Designing a minibinder for a Bacillota cysteine-rich CPCC domain-containing protein

Target sequence: MKKRRKLYLPDNNCSNLSEETEVVGNAPCPCCEFFTIPNDGDALAYICPVCFWEIDFFIQSEKETSDQNHGLSLSGARNNYIKYGAVMPELKIYCRSPKESEFPRK

Starting binder: DRVERKFREFFERILERDERTERILEEMRRALRRDIELLRRASGPINEAVEFLFDDGLYMKLRARREKSGSAYLILIVVKDGKIYNLLIKV

Co-folded model of the target and the binder:
């Protein structure tokens, strides 16, 4: 089942072509665990900017393959992130380092 | 149409106005038209995506989605300079 969920947009009326948006993650990415995912994790199709995992609400376990992530499982993506810095090596160039505010605490 | 106009306005806010951007907009417009036709022609659930990977750090993904309930969406994600932009249009 699905819940009709808004994609989290960077800003309400983003009119800039190069202006940074104030999207603040408040939930951990399932892959890299940095707090990059907005809307308390309820962010269908959002891509983590650190590891490039796309949020997939349809997988039920770490071993289940994700159609939204090229058939990669979450456990496979985690291993790849440790090894390559992204869920897939060819996606590394699109990733950024985590911000200080995105580091897990507590 | 309305959907194409929204996508063009979205890209114009994110990308610089140059010849490369015009080629990108044309490619995305073709992909968008295919997705609109897919959502109109096919019955049942749809979850199809196409990615555009550029060697200068620009990434784009266009997804056509129809859920079992019949709700249909076009979802565009653009990643540029570590920033994520997305646009969702209910169809």
């Amino acid at each position: 089942m699905k819940k009709r969920r808004k994609l989290y947009l960077p800003d309400n009326n983003c009119s800039n072509l190069s202006e940074e948006t104030e999207v603040v993650g408040n939930a951990p990415c399932p892959c890299c665990e940095f707090f990059t995912i907005p809307n308390d994790g309820d962010a269908l199709a959002y891509i983590c900017p650190v590891c490039f995992w796309e949020i997939d609400f349809f997988i039920q376990s770490e071993k289940e393959t994700s159609d939204q992530n090229h058939g990669l499982s979450l456990s496979g993506a985690r291993n790849n992130y440790i090894k390559y810095g992204a869920v897939m090596p060819e996606l590394k160039i699109y990733c950024r380092s985590p911000k200080e505010s995105e580091f897990p605490r507590k | 149409d309305r959907v194409e106009r929204k996508f063009r306005e979205f890209f114009e806010r994110i990308l610089e106005r140059d010849e490369r951007t015009e080629r990108i907009l044309e490619e995305m417009r073709r992909a968008l038209r295919r997705d609109i036709e897919l959502l109109r022609r096919a019955s049942g659930p749809i979850n199809e995506a196409v990615e555009f990977l550029f060697d200068d750090g620009l990434y784009m993904k266009l997804r056509a989605r129809r859920e079992k309930s019949g709700s249909a969406y076009l979802i565009l994600i653009v990643v540029k300079d570590g920033k994520i932009y997305n646009l969702l249009i209910k169809v």

All structures and binding changes here are computed predictions, and none has been confirmed by measurement.

1. Q: Would the binder loop substitutions L15E and E16Q be predicted to loosen its grip on the target? A: Yes, the modelled grip loosens. Both original residues only graze target L17, neither replacement makes a lasting contact, and the binder sits differently. Such faint contacts hardly explain the loss. The starting design remains the parent, the best design so far.

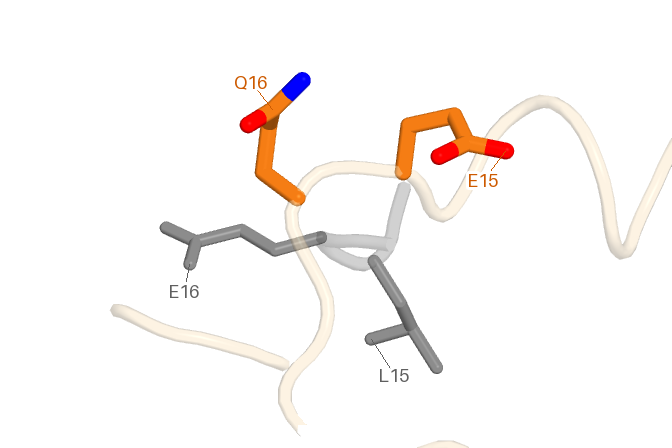
L15E and E16Q, with the old binder laid onto the new pose and no target residue near enough to draw (close-ups show old side chains gray, new ones orange and target residues blue). In every panel, a dashed line is a polar contact in that particular model; the text follows the consensus of the predictions, so the two can differ.

2. Q: True or false: the R13K, E51N variant and the parent are predicted to bind about equally. A: False; predicted binding is far worse, so the parent stays. In the parent, R13 in helix 1 brushes target S18, and E51 in strand 1 hydrogen-bonds to target H70. The variant cannot be placed reliably. Shorter, uncharged asparagine may miss the histidine, though either substitution could be responsible.

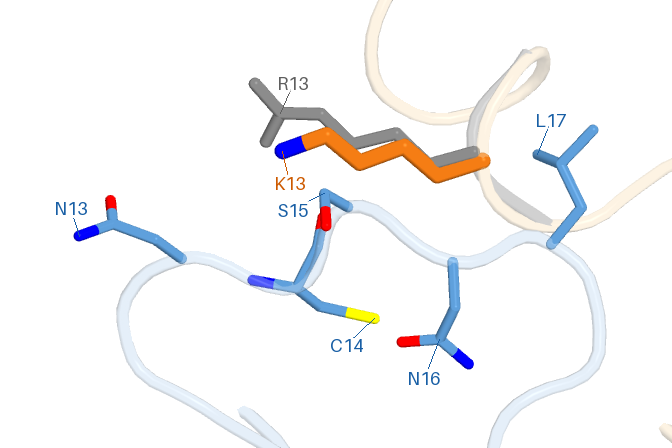
R13K, laid onto the parent's pose, near target N13, C14, S15, N16 and L17.

3. Q: Does L88V, in strand 4, reduce predicted affinity? A: No, it raises it, and this variant becomes the parent. L88 has no stable target contact, while valine lightly touches target Y8, C14, N16 and A45. The binder shifts, and its N86 gains a hydrogen bond to the target A45 backbone. The smaller side chain may let the strand settle more favorably.

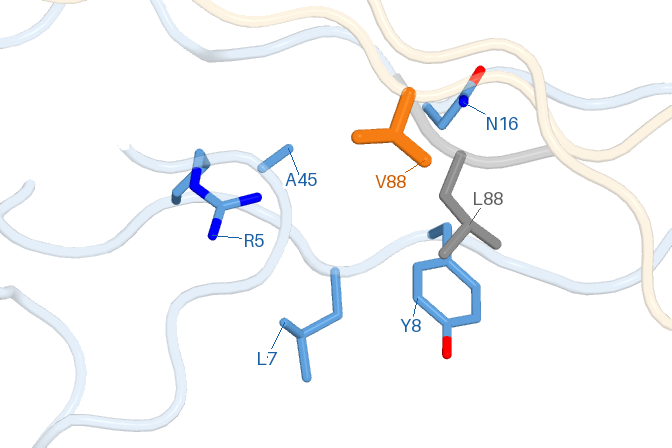
L88V with target R5, L7, Y8, N16 and A45.

4. Q: Would K6F with V79L be a gain or a loss for binding? A: A large predicted loss, and the parent is kept. In helix 1, K6 grazes target N13 and S15, whereas phenylalanine packs against target L9, C14 and L17. In strand 3, residue 79 still meets target F52. But the binder moves: Y59 leaves target L91, and I77 and N86 lose target A45. The new hydrophobic contacts apparently cannot repay these losses.

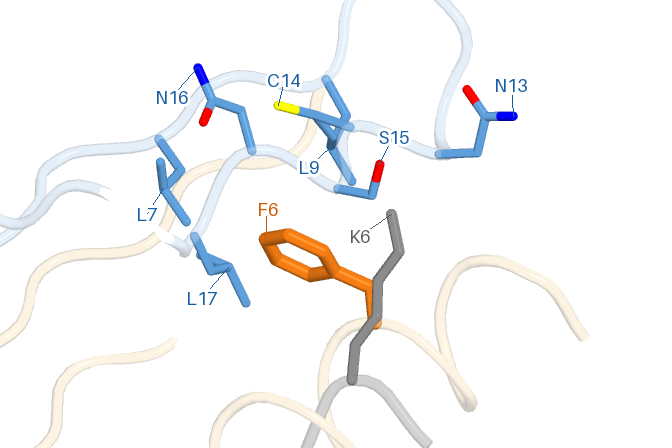
K6F with target L7, L9, N13, C14, S15, N16 and L17.

5. Q: Will F54Y with K83E let the binder engage the target more strongly? A: No, the prediction is about the same, so the parent stays. Residue 54, in strand 1, bonds to target Y94 through its backbone, which tyrosine preserves. In strand 4, K83 has no regular partner and glutamate only skims target K6 and K99. With a shift in pose, binder R63 and I75 lose packing against target Q68 and A45, respectively.

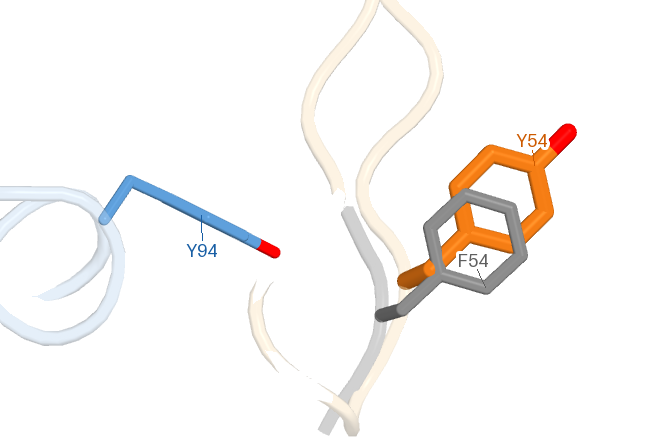
F54Y beside target Y94.

6. Q: Would a variant with L58V and N86Q lose grip? A: Yes, its predicted grip loosens, and it is set aside. Residue 58, in strand 2, grazes target Y94 either way. In strand 4, glutamine gives up N86's bond to the target A45 backbone and merely brushes target Y8. Binder L53 gains target L91, but I75 loses target A45. Weaker anchoring at A45 may explain the result.

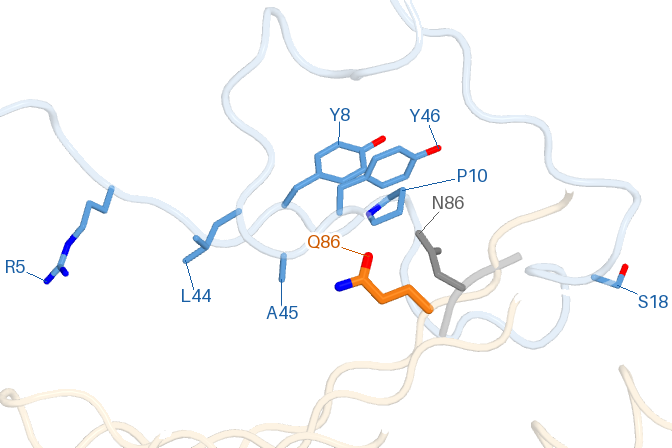
N86Q with target R5, Y8, P10, S18, L44, A45 and Y46.

7. Q: True or false: R13F with Y59H leaves binding about equal to the parent's. A: False; predicted binding is far worse, and the parent stands. The parent's R13 forms a salt bridge with target E20, and Y59, in strand 2, nestles against target I47, F52, L91 and Y94. No dependable pose emerges for the variant. Smaller, more polar histidine probably suits that hydrophobic patch poorly, but losing the salt bridge could also matter.

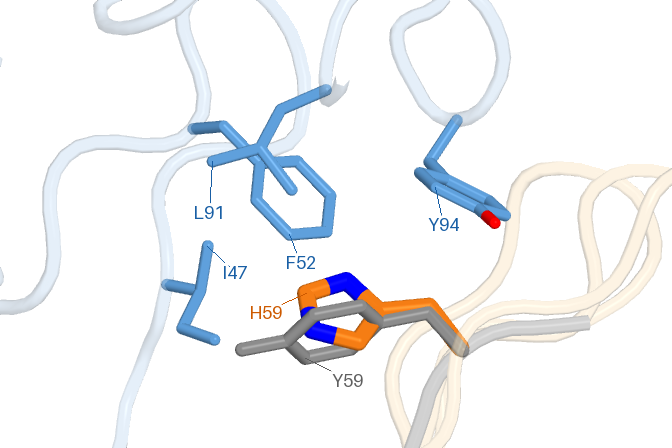
Y59H, laid onto the parent's pose, with target I47, F52, L91 and Y94.

8. Q: Does I84T, in strand 4, reduce affinity? A: Yes, predicted affinity falls, so the parent is retained. Isoleucine rests against target Y46 and P49, while threonine keeps only Y46. The binder shifts, and N86 loses its bond to the target A45 backbone. In this setting, the smaller, polar side chain seems to surrender packing without gaining a bond in return.

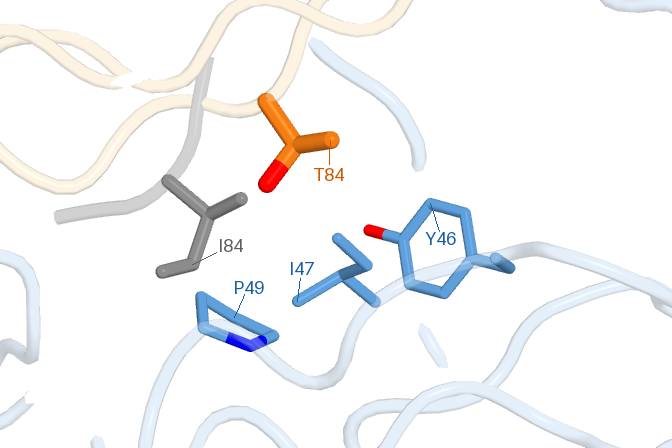
I84T with target Y46, I47 and P49.

9. Q: Would I77N with K83E be a gain or a loss? A: A predicted gain, making this the new parent. In strand 3, I77 packs against target A45 and I47; asparagine keeps the I47 contact and hydrogen-bonds to the A45 backbone, which binder N86 releases. Unlike the unpartnered lysine, E83 forms salt bridges with target R96 and K99. The shifted binder also gains contacts from N47, K61 and R65 to target Q68, I47 and L44, respectively. K83E brought no gain alongside F54Y, so its value may depend on the pose.

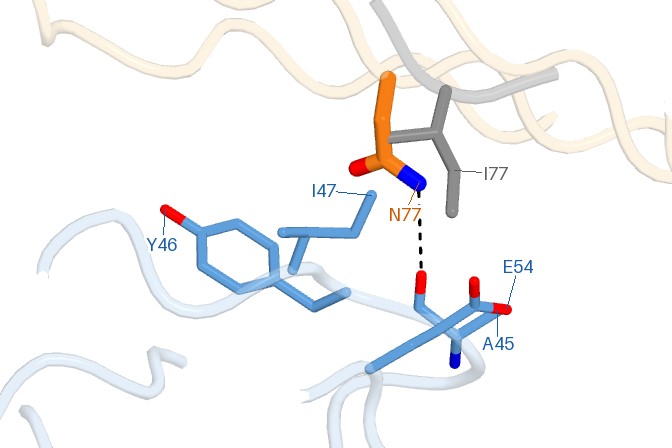
I77N with target A45, Y46, I47 and E54.

10. Q: Will K61S with V79W let the binder engage more strongly? A: No, far less strongly in the model, and the parent stays. K61, in strand 2, makes a salt bridge with target E54, bonds to the target Q68 backbone and lies against target I47. Short, neutral serine only grazes I47. Tryptophan keeps V79's contacts with target F52 and Y94, adding target P49 and a bond to the Y94 backbone. Yet binder Y59 loses target L91, and E83 loses target R96. Lost charge pairing and added bulk may both contribute.

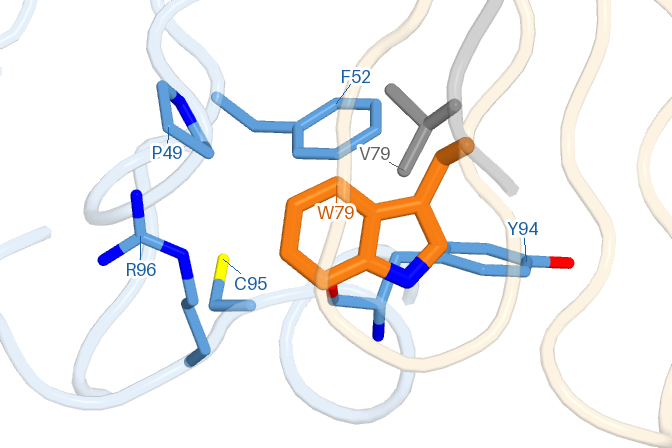
V79W with target P49, F52, Y94, C95 and R96.

11. Q: Would the V88I, K90M variant lose grip? A: Yes, its computed grip loosens, leaving the parent in place. Neither strand 4 position touches the target consistently, before or after. The pose shifts, but the contacts offer no explanation.

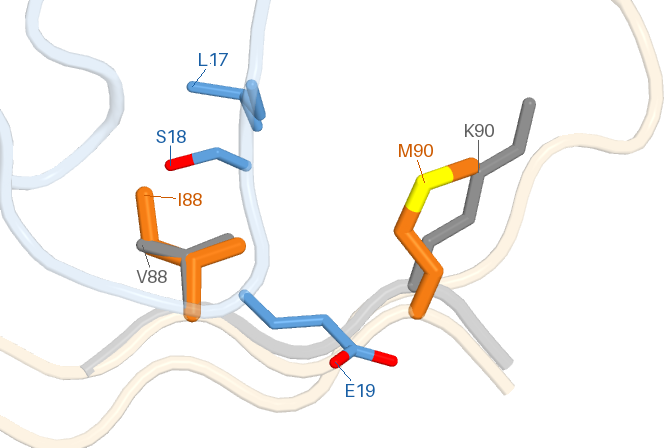
V88I and K90M, with the old binder laid onto the new pose, near target L17, S18 and E19.

12. Q: True or false: the L53F, I84D variant binds about as well as the parent. A: False; it is predicted to bind worse and is dropped. Residue 53, in strand 1, still leans on target Y94. Aspartate keeps I84's contacts with target Y46 and I47, trading target P49 for a bond to the I47 backbone. Binder R63 and R65 gain contacts, including an R65 salt bridge with target D56. However, Y59 loses target I47 and L91, and K61 loses target I47, which may outweigh those gains.

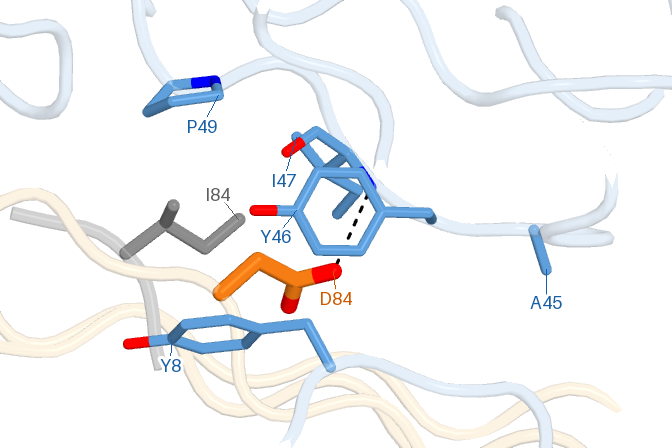
I84D with target Y8, A45, Y46, I47 and P49.

13. Q: Does L53P with I84T reduce affinity? A: Yes, modelled affinity drops, and the parent is unchanged. Threonine still packs against target I47 and P49, and hydrogen-bonds to target Y46 and the I47 backbone. Proline only grazes target Y94, where leucine packed, and its missing backbone NH may disturb strand 1. Binder R65 and E67 gain target D56 and F58, but N47 loses target Q68, and Y59 again loses target I47 and L91.

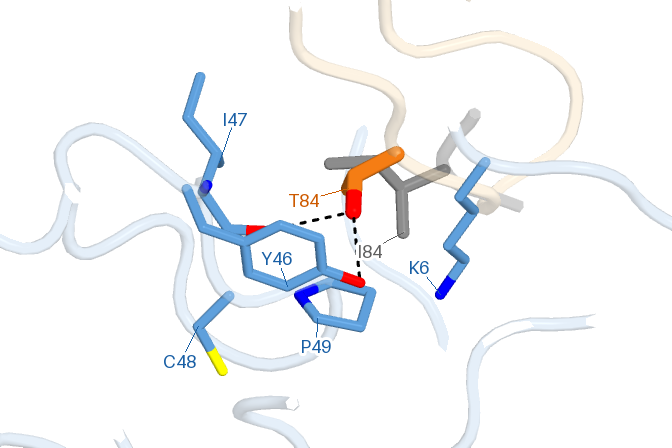
I84T with target K6, Y46, I47, C48 and P49.

14. Q: Would R65P with Y73F be a gain or a loss? A: A predicted loss, so the parent carries on. In strand 2, R65 lies against target L44 and F58, while proline reaches only L44. In strand 3, phenylalanine loses Y73's contact with target L44. Hydrogen bonds from binder N47 to target Q68 and from binder E51 to target H70 also disappear. Proline's short reach and poor fit in strands are plausible causes.

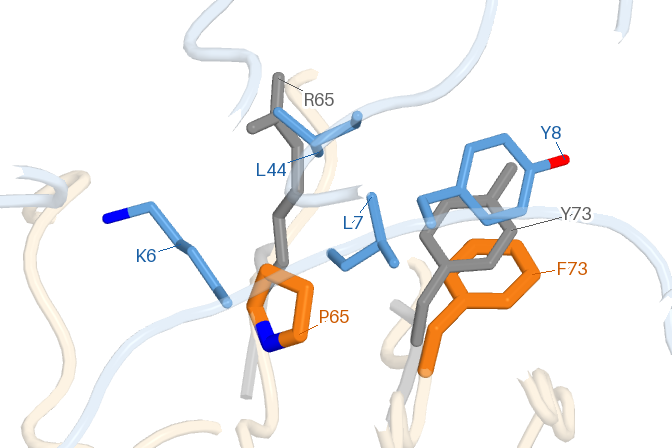
R65P and Y73F, with the old binder laid onto the new pose, near target K6, L7, Y8 and L44.

15. Q: Will G57L, in strand 2, let the binder engage more strongly? A: No, predicted binding is far weaker, and the parent is kept. Glycine just brushes target Y94, whereas leucine packs against target I93. The binder shifts, K61 loses target I47 and Q68, and N77 loses its bond to the target A45 backbone. A bulky side chain here seems to push the sheet out of position.

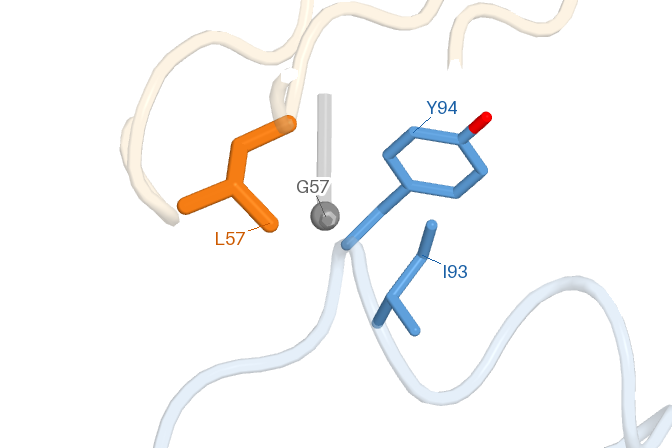
G57L with target I93 and Y94.

16. Q: Would the I84T, N86Q variant lose grip? A: No, its predicted grip tightens, and it becomes the parent. Both strand 4 positions keep their packing against target Y46. Threonine exchanges isoleucine's packing on target I47 and P49 for a bond to the I47 backbone, and the longer glutamine reaches the target L44 backbone. Binder N77 adds a bond to the target I47 backbone. Both substitutions appeared in earlier losing variants, so they may need each other, N77 and an undisturbed pose.

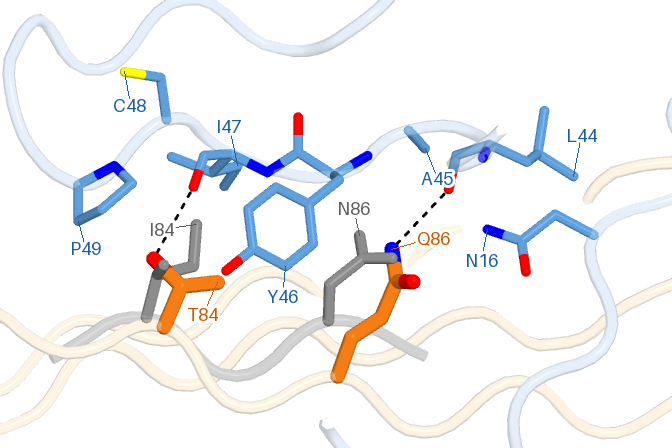
I84T and N86Q with target N16, L44, A45, Y46, I47, C48 and P49.

The best design carries I77N, K83E, I84T, N86Q and L88V. It has a confidently modelled interface and is predicted to bind far better than the starting design.

Final binder: DRVERKFREFFERILERDERTERILEEMRRALRRDIELLRRASGPINEAVEFLFDDGLYMKLRARREKSGSAYLILNVVKDGETYQLVIKV

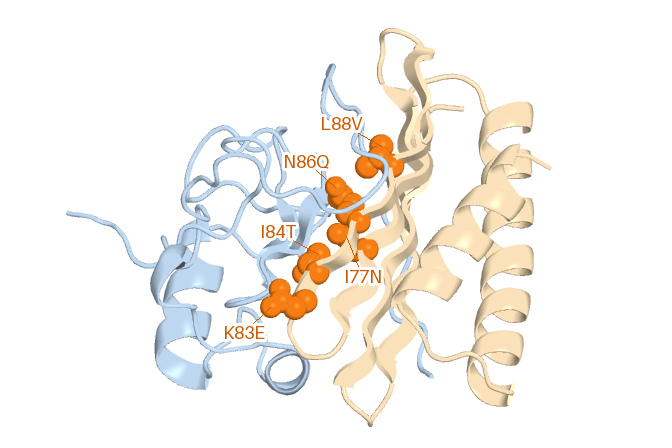
The final complex, with the target pale blue, the binder pale orange and side chains that differ from the start as orange spheres.

What does this target want from a binder? The predictions favor a sheet that combines hydrophobic packing with backbone hydrogen bonds. Binder Y59 supplies a large aromatic ring for target I47, F52, L91 and Y94, supported by moderately sized hydrophobic residues at L53 and V79. Neutral polar side chains at binder N77, T84 and Q86 bond to the target backbone at L44, A45 and I47, and appear to work best as a set.

Around these, the predictions favor complementary charges: long basic residues at binder K61 and R63 for target E54, and an acid at binder E83 for target R96 and K99. Binder E51 bonds to target H70, and R65 covers target L44 and F58.

They also favor keeping glycine at binder position 57 and valine at 88. Extra bulk at 79 and proline at 53 or 65 look best avoided, although these appear only in paired substitutions. Added contacts repeatedly fail to improve predicted binding when the binder shifts and gives up existing ones.